# Nanobody replacements against ribosomal silencing factor RsfS

Target, RsfS: MESLEIAKIAAQTAHEVKADDVLILDVRDMTTVCDYFVIASAPTRIQTKDIARKMEQALEIEGVAKSRIQGRDEASWILLDYGMVVLHVFLTQEREFYDLEGRWSDAEIIFDSNTLSV

Starting nanobody, numbered sequentially along the chain: QVQLVESGGGLVQAGGSLRLSCAASGRSISSDIVAWFRQAPGKEREFVAAVSDRGNTLYADSVKGRFTISRDNAKNTVFLQMNSLKPEDTAVYYCAAMTVIGPAETPSNYDYWGQGTQVTVSS

Modelled complex:
Amino acid sequence: MESLEIAKIAAQTAHEVKADDVLILDVRDMTTVCDYFVIASAPTRIQTKDIARKMEQALEIEGVAKSRIQGRDEASWILLDYGMVVLHVFLTQEREFYDLEGRWSDAEIIFDSNTLSV
Amino acid sequence: QVQLVESGGGLVQAGGSLRLSCAASGRSISSDIVAWFRQAPGKEREFVAAVSDRGNTLYADSVKGRFTISRDNAKNTVFLQMNSLKPEDTAVYYCAAMTVIGPAETPSNYDYWGQGTQVTVSS
Repeated sequence: MESLEIAKIAAQTAHEVKADDVLILDVRDMTTVCDYFVIASAPTRIQTKDIARKMEQALEIEGVAKSRIQGRDEASWILLDYGMVVLHVFLTQEREFYDLEGRWSDAEIIFDSNTLSV
Repeated sequence: QVQLVESGGGLVQAGGSLRLSCAASGRSISSDIVAWFRQAPGKEREFVAAVSDRGNTLYADSVKGRFTISRDNAKNTVFLQMNSLKPEDTAVYYCAAMTVIGPAETPSNYDYWGQGTQVTVSS
């Protein structure tokens, strides 16, 4: 499965389970580590855990290999590393602190749940 | 390869203020996330505040609005201004630095720790 398709499934899943401000950033021109970041947030740790679990379940159903996971227990910043696609699920205030969007501000936005267009 | 030294602790009455300093030596910490943690007797080490390499800040709910974290990269130093202190703020305060960006509230993500400075708030 291509990396963009993985990113789109993850982002659509996050949106369907009511994650806030879901983005796909195209980082291919900025780094060699991966192709896409998927970024989402929620106001509670319970919601961040649920979003991450739902993303994992959706990708597993599609036959995507298991991610490497960091931060699940604390649930303030959950990182799901699918290789060429990295998923970031934040508590809302943690998203602002780390500011991945600002660090990668030159990246093209492929998906933005607030605009309802891709 | 970096040493962190806290200072500025002491005894203060409730409602008072203290300013803690965390001075780094051995290398620049300008690219690090730097945080303050605290530990009261018989309790686990608790996140207080963090400042990112870009200057963004994060606070525990128990201190939000009362404490301000800041950094001065020219002095290789991070500060914690503590206002409106309460007896429940009594603890040893530790400075910590994280070189590889990760969750700031998790103590195990921090590579370097200071020795701690005692803050005692009397009622």

All structures and binding outcomes here are computed predictions, with no affinity measurements behind them.

## Step 1: S to K at position 52, N to F at 56, I to T at 101

Problem: Binder S52 and N56 lie against target F97, with N56 hydrogen-bonding to its backbone. Binder I101 meets target W77 and R103. Do these replacements give RsfS a stronger predicted partner than the starting design?

Solution: No, a much weaker one, so the start remains the working design. No reliable pose emerges. Larger side chains may crowd F97, but the three effects cannot be separated.

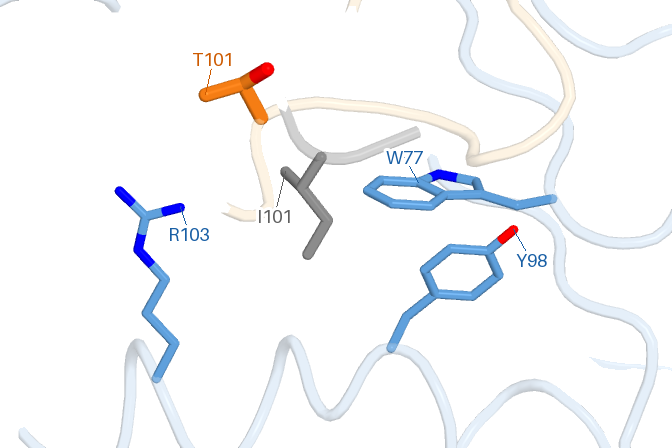
I to T at position 101 near target W77, Y98 and R103, with the old side chain gray, the new one orange and target residues blue. These views use one predicted model apiece and draw its polar contacts as dashes; the text counts only contacts that most of the models share.

## Step 2: R to Q at position 54, L to W at 58, P to I at 103

Problem: Binder R54 forms a salt bridge with target D99 and lies against the like-charged target R103. Binder L58 contacts target E94 and F97, and binder P103 contacts target W77. Can this variant out-bind the working design?

Solution: No, it is predicted to fall far short and is dropped. Its placement is uncertain. Tryptophan may be too bulky at 58, though no replacement is isolated.

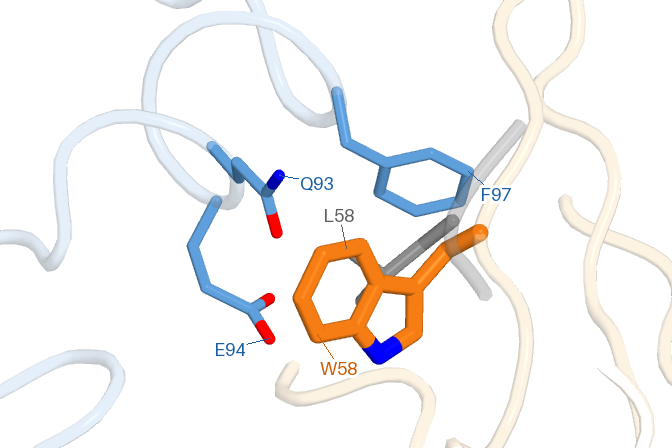
L to W at position 58, with target Q93, E94 and F97.

## Step 3: A to F at position 104

Problem: Binder A104, in CDR3, sits against target F97 and Y98, and its backbone hydrogen-bonds to Y98. Is the effect on affinity positive, negative or null?

Solution: Negative in the prediction, so alanine stays. The ring touches both aromatics and target E94, but the hydrogen bond disappears and binder P103 leaves target W77. The extra bulk probably displaces the loop.

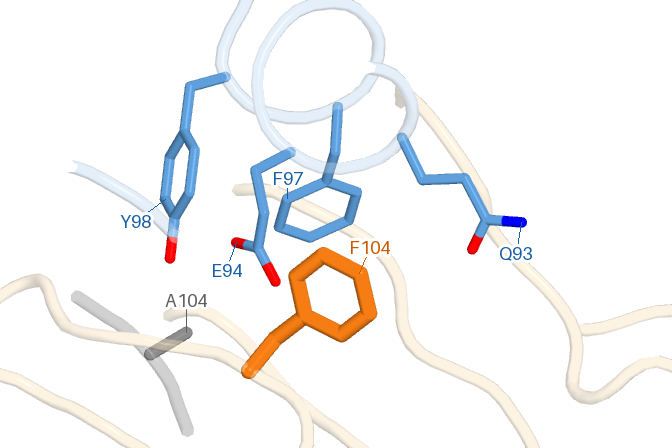
A to F at position 104, with target Q93, E94, F97 and Y98.

## Step 4: L to H at position 58

Problem: Binder L58, in CDR2, rests against target E94 and F97. Is this variant likely to gain or lose affinity?

Solution: It is likely to lose a great deal, and leucine stays. The model finds no dependable binding position. A flat, polar imidazole probably covers F97 less well than a hydrophobic leucine.

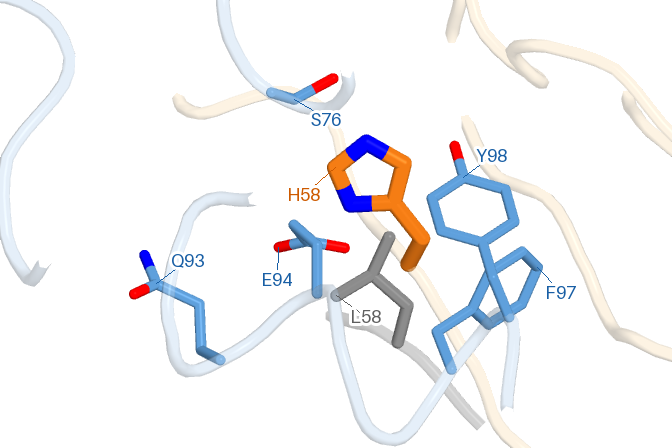
L to H at position 58, with target residues including E94, F97 and Y98.

## Step 5: G to P at position 102

Problem: Binder G102 only grazes target W77 and Y98. Does proline make a stronger predicted partner?

Solution: No, a weaker one, without a trustworthy pose, so it is set aside. Proline restricts the backbone and removes its amide hydrogen, which may disfavor the loop's binding shape.

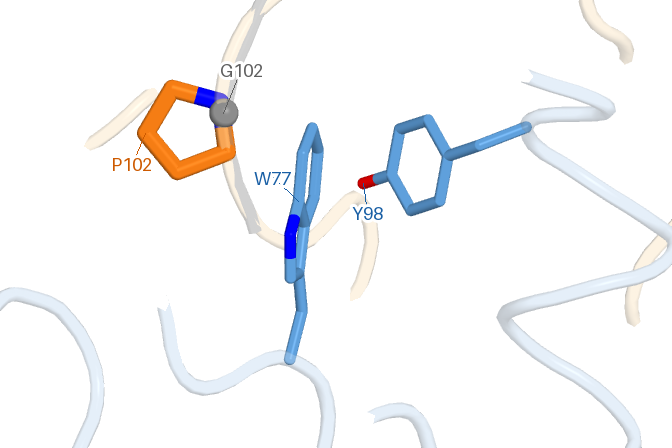
G to P at position 102, with target W77 and Y98.

## Step 6: S to G at position 108

Problem: Binder S108, in CDR3, has no consistent contact with RsfS. Can the glycine variant out-bind the working design?

Solution: No, the prediction is roughly a tie, and serine stays. Glycine makes no lasting contact either, so this side chain appears to contribute little.

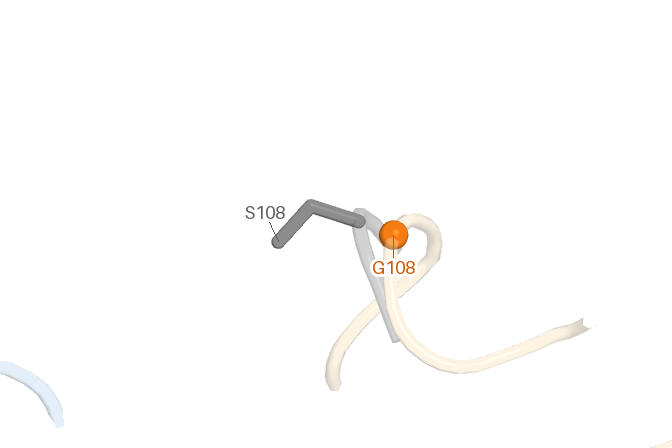
S to G at position 108, with no target residue near enough to draw.

## Step 7: P to M at position 103, E to H at 105

Problem: Binder P103 touches target W77. Binder E105 forms a salt bridge with target R45 but sits near the like-charged target E94. Is the effect on affinity positive, negative or null?

Solution: Strongly positive in the prediction, and this becomes the working design. Binder M103 keeps W77 and reaches target Q70 and G71. Binder H105 gives up the salt bridge, contacts target E74 and hydrogen-bonds to E94. Longer hydrophobic reach and relief of charge repulsion may both help, but neither is tested alone.

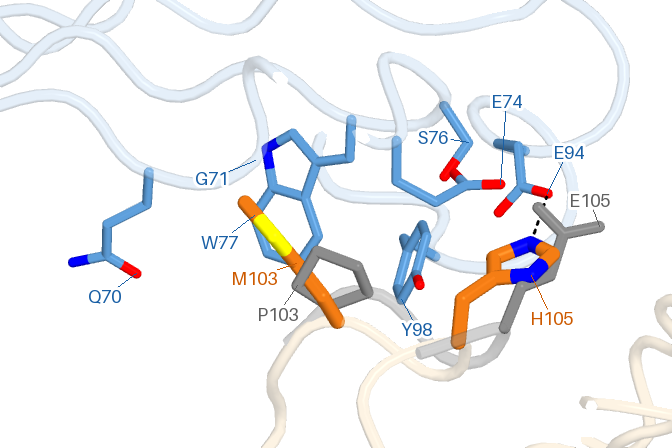
P to M at position 103 and E to H at 105, with target residues including Q70, G71, E74, W77 and E94.

## Step 8: A to V at position 104

Problem: Binder A104 touches target F97 and Y98, with a backbone hydrogen bond to the latter. Is valine likely to gain or lose affinity?

Solution: It is likely to gain, and it joins the working design. Both contacts and the hydrogen bond survive, and binder I101 now meets Y98 too. Valine seems to fill the available space without the disruption phenylalanine causes.

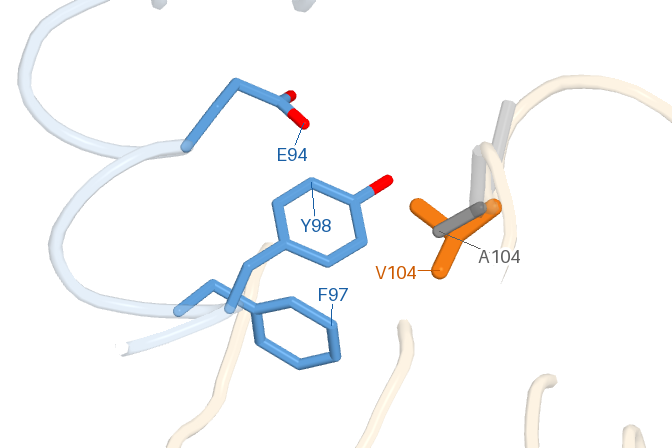
A to V at position 104, with target E94, F97 and Y98.

## Step 9: R to L at position 54, G to D at 102

Problem: Binder R54 now lies against target R103 without its earlier salt bridge. Binder G102 brushes target W77 and Y98. Does this pair make a stronger predicted partner?

Solution: No, a far weaker one, and it is discarded. Binder L54 keeps the R103 contact, but binder D102 finds no stable partner and the pose shifts. Binder I33 gains Y98 and P107 gains W77, while binder L58, I101 and M103 lose target E94, R103 and Q70 respectively. Aspartate may fit this loop poorly, though the pair alone cannot establish that.

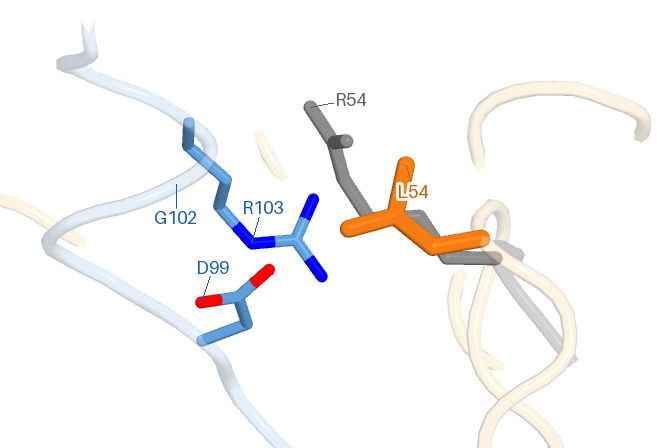
R to L at position 54, with target D99, G102 and R103.

## Step 10: T to S at position 99, G to D at 102, H to N at 105

Problem: Binder T99 makes no regular contact, and binder G102 skims target W77 and Y98. Binder H105 touches target E74 and hydrogen-bonds to E94. Can this variant out-bind the working design?

Solution: No, it is predicted to fall far short and is dropped. Binder S99 and D102 hold no contacts, and N105 only grazes target V33. The shifted pose adds contacts with target Y98 and R103, but binder I101 leaves Y98 and binder N56 loses its hydrogen bonds to the backbone of target E96 and F97. Aspartate is again a suspect, as is the loss of histidine.

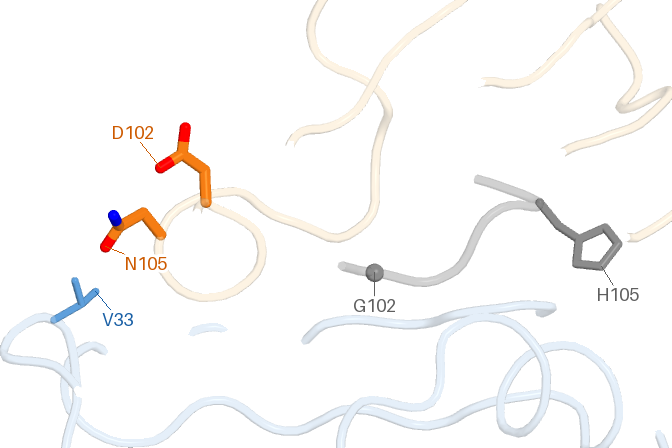
H to N at position 105 and G to D at 102, with the old binder laid onto the new pose near target V33.

## Step 11: S to T at position 52, D to R at 53, H to R at 105

Problem: Binder S52 touches target F97, binder D53 forms a salt bridge with target R103, and binder H105 engages target E74 and E94. Is the effect positive, negative or null?

Solution: Strongly negative in the prediction, so none is kept. No credible pose results. Reversing the charge at 53 plausibly turns attraction into repulsion, though the other replacements may contribute.

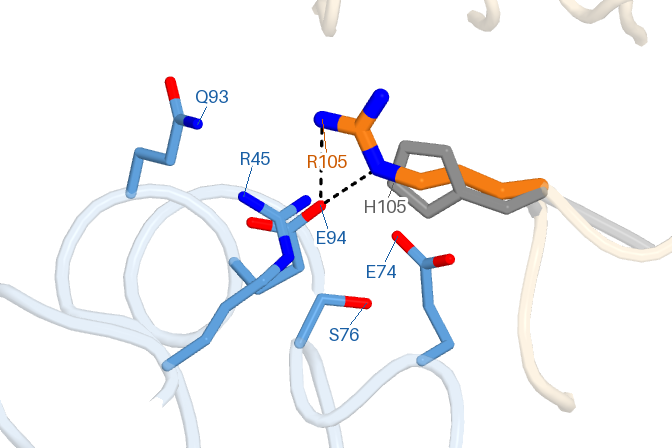
H to R at position 105, with target residues including R45, E74 and E94.

## Step 12: R to L at position 54

Problem: Binder R54 rests against target R103, placing two positive charges together. Is leucine alone likely to gain or lose affinity?

Solution: Likely neither, and the working design stands. Leucine preserves the contact, and removing the repulsion brings no evident benefit. This points to aspartate at 102 as the source of the loss in step 9.

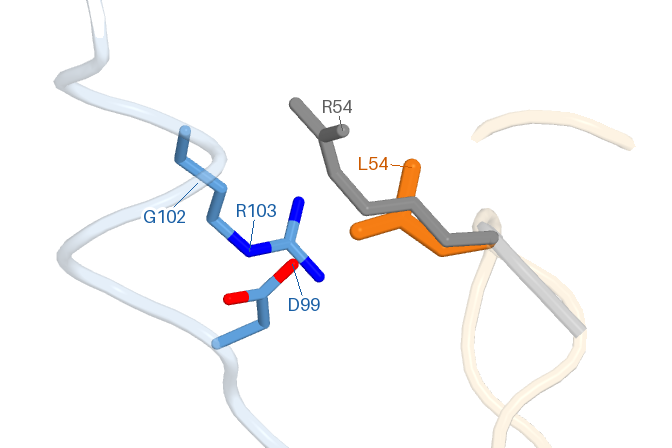
R to L at position 54, with target D99, G102 and R103.

## Step 13: T to R at position 57, G to D at 102

Problem: Binder T57 lightly touches target F97, as binder G102 does target W77 and Y98. Does this pair make a stronger predicted partner?

Solution: No, a much weaker one, and it is set aside. Binder R57 still only brushes F97, and binder D102 has no lasting contact. The pose shifts much as in step 9: binder I33 and P107 gain contacts, while binder I101 leaves target R103 and M103 leaves target Q70 and G71. The resemblance implicates the shared aspartate.

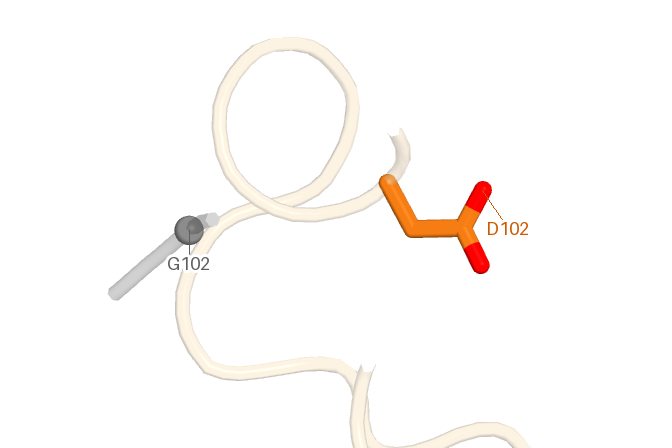
G to D at position 102, with the old binder laid onto the new pose and no target residue near enough to draw.

## Step 14: L to I at position 58, V to Y at 104

Problem: Binder L58 contacts target Q93, E94 and F97. Binder V104 meets target F97 and Y98, hydrogen-bonding to Y98 through its backbone. Can this variant out-bind the working design?

Solution: No, it is predicted to fall far short and is discarded. Binder I58 loses E94. Binder Y104 touches target W77, E94 and Y98 and hydrogen-bonds to the W77 backbone, but loses F97 and the bond to Y98. Binder H105 also leaves target E74. As in step 3, a ring at 104 seems too large, though isoleucine may share the blame.

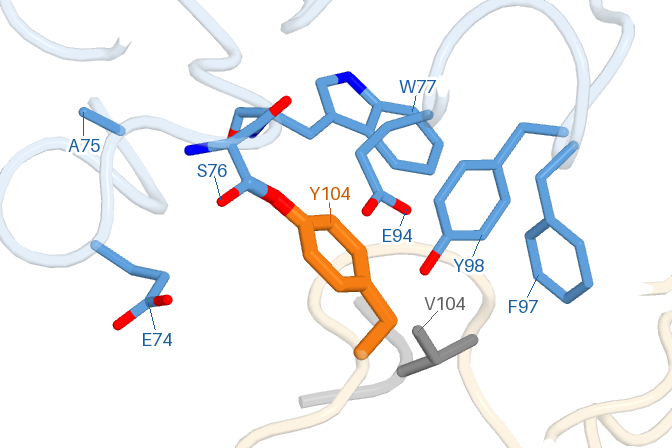
V to Y at position 104, with target residues including W77, E94, F97 and Y98.

## Step 15: N to Y at position 56, G to L at 102, M to N at 103

Problem: Binder N56 touches target F97 and hydrogen-bonds to the backbone of E96 and F97. Binder G102 grazes target W77 and Y98, and binder M103 covers target Q70, G71 and W77. Is the effect positive, negative or null?

Solution: About null in the prediction, so the working design stands. Binder Y56 trades the hydrogen bonds for contact with target F97 and D99, and L102 remains peripheral. Binder N103 exchanges its packing for a hydrogen bond to target E74, while H105 sits more snugly against target E94. Gains and losses may cancel.

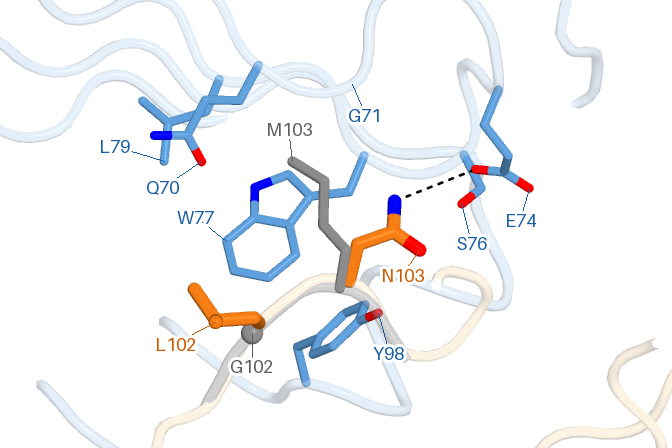
M to N at position 103 and G to L at 102, with target residues including Q70, E74, W77 and Y98.

## Step 16: R to L at position 54, V to G at 100, G to D at 102

Problem: Binder R54 lies against target R103, binder V100 has no consistent contact, and binder G102 skims target W77 and Y98. Is this variant likely to gain or lose affinity?

Solution: It is likely to gain, and all three replacements are kept. Binder L54 retains R103, and the backbone of binder D102 now hydrogen-bonds to Y98. The only difference from step 9 is G100, which itself makes no steady contact. Its flexibility probably lets the loop accommodate aspartate.

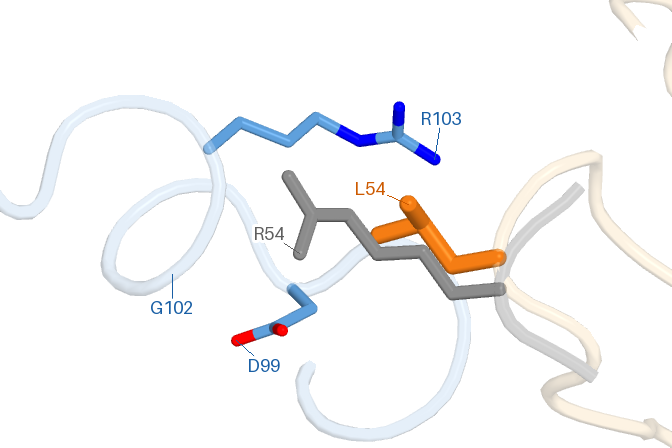
R to L at position 54, with target D99, G102 and R103.

## The final design

The best design combines steps 7, 8 and 16. It has a confidently modelled interface and is predicted to bind far better than the start.

Final sequence: QVQLVESGGGLVQAGGSLRLSCAASGRSISSDIVAWFRQAPGKEREFVAAVSDLGNTLYADSVKGRFTISRDNAKNTVFLQMNSLKPEDTAVYYCAAMTGIDMVHTPSNYDYWGQGTQVTVSS

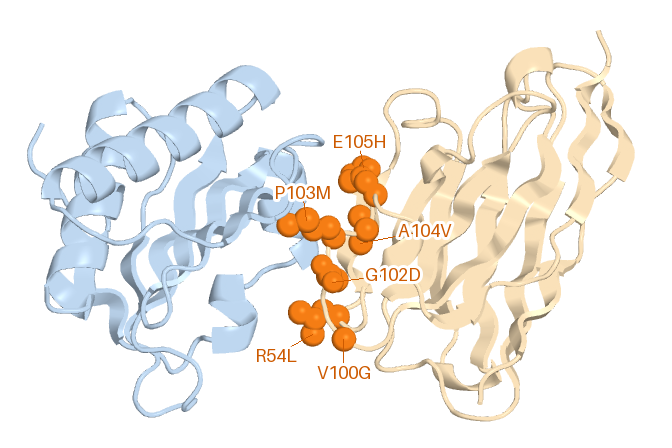
The final complex, with the target pale blue, the binder pale orange and side chains that differ from the start as orange spheres.

## What RsfS wants from a binder

The predictions favor close coverage of target F97 and Y98. Binder I33, A50, S52, N56 and L58 surround F97, with leucine preferred over histidine at 58. Position 104 suits a modest hydrophobic side chain such as valine, which preserves the backbone hydrogen bond to Y98.

Around this core, binder D53 supplies a negative charge for target R103, I101 lies against Y98 and R103, and K64 hydrogen-bonds to target Q93. Position 54 accepts arginine or leucine. Binder M103 and H105 are favored as a pair, offering a flexible hydrophobic chain to target W77 and a hydrogen bond to target E94.

The predictions discourage aromatic rings at binder position 104, proline at 102 and, less certainly, a positive charge at 53. They favor aspartate at 102 only alongside glycine at 100, so a residue that stays clear of the target can still decide how its neighbors fare.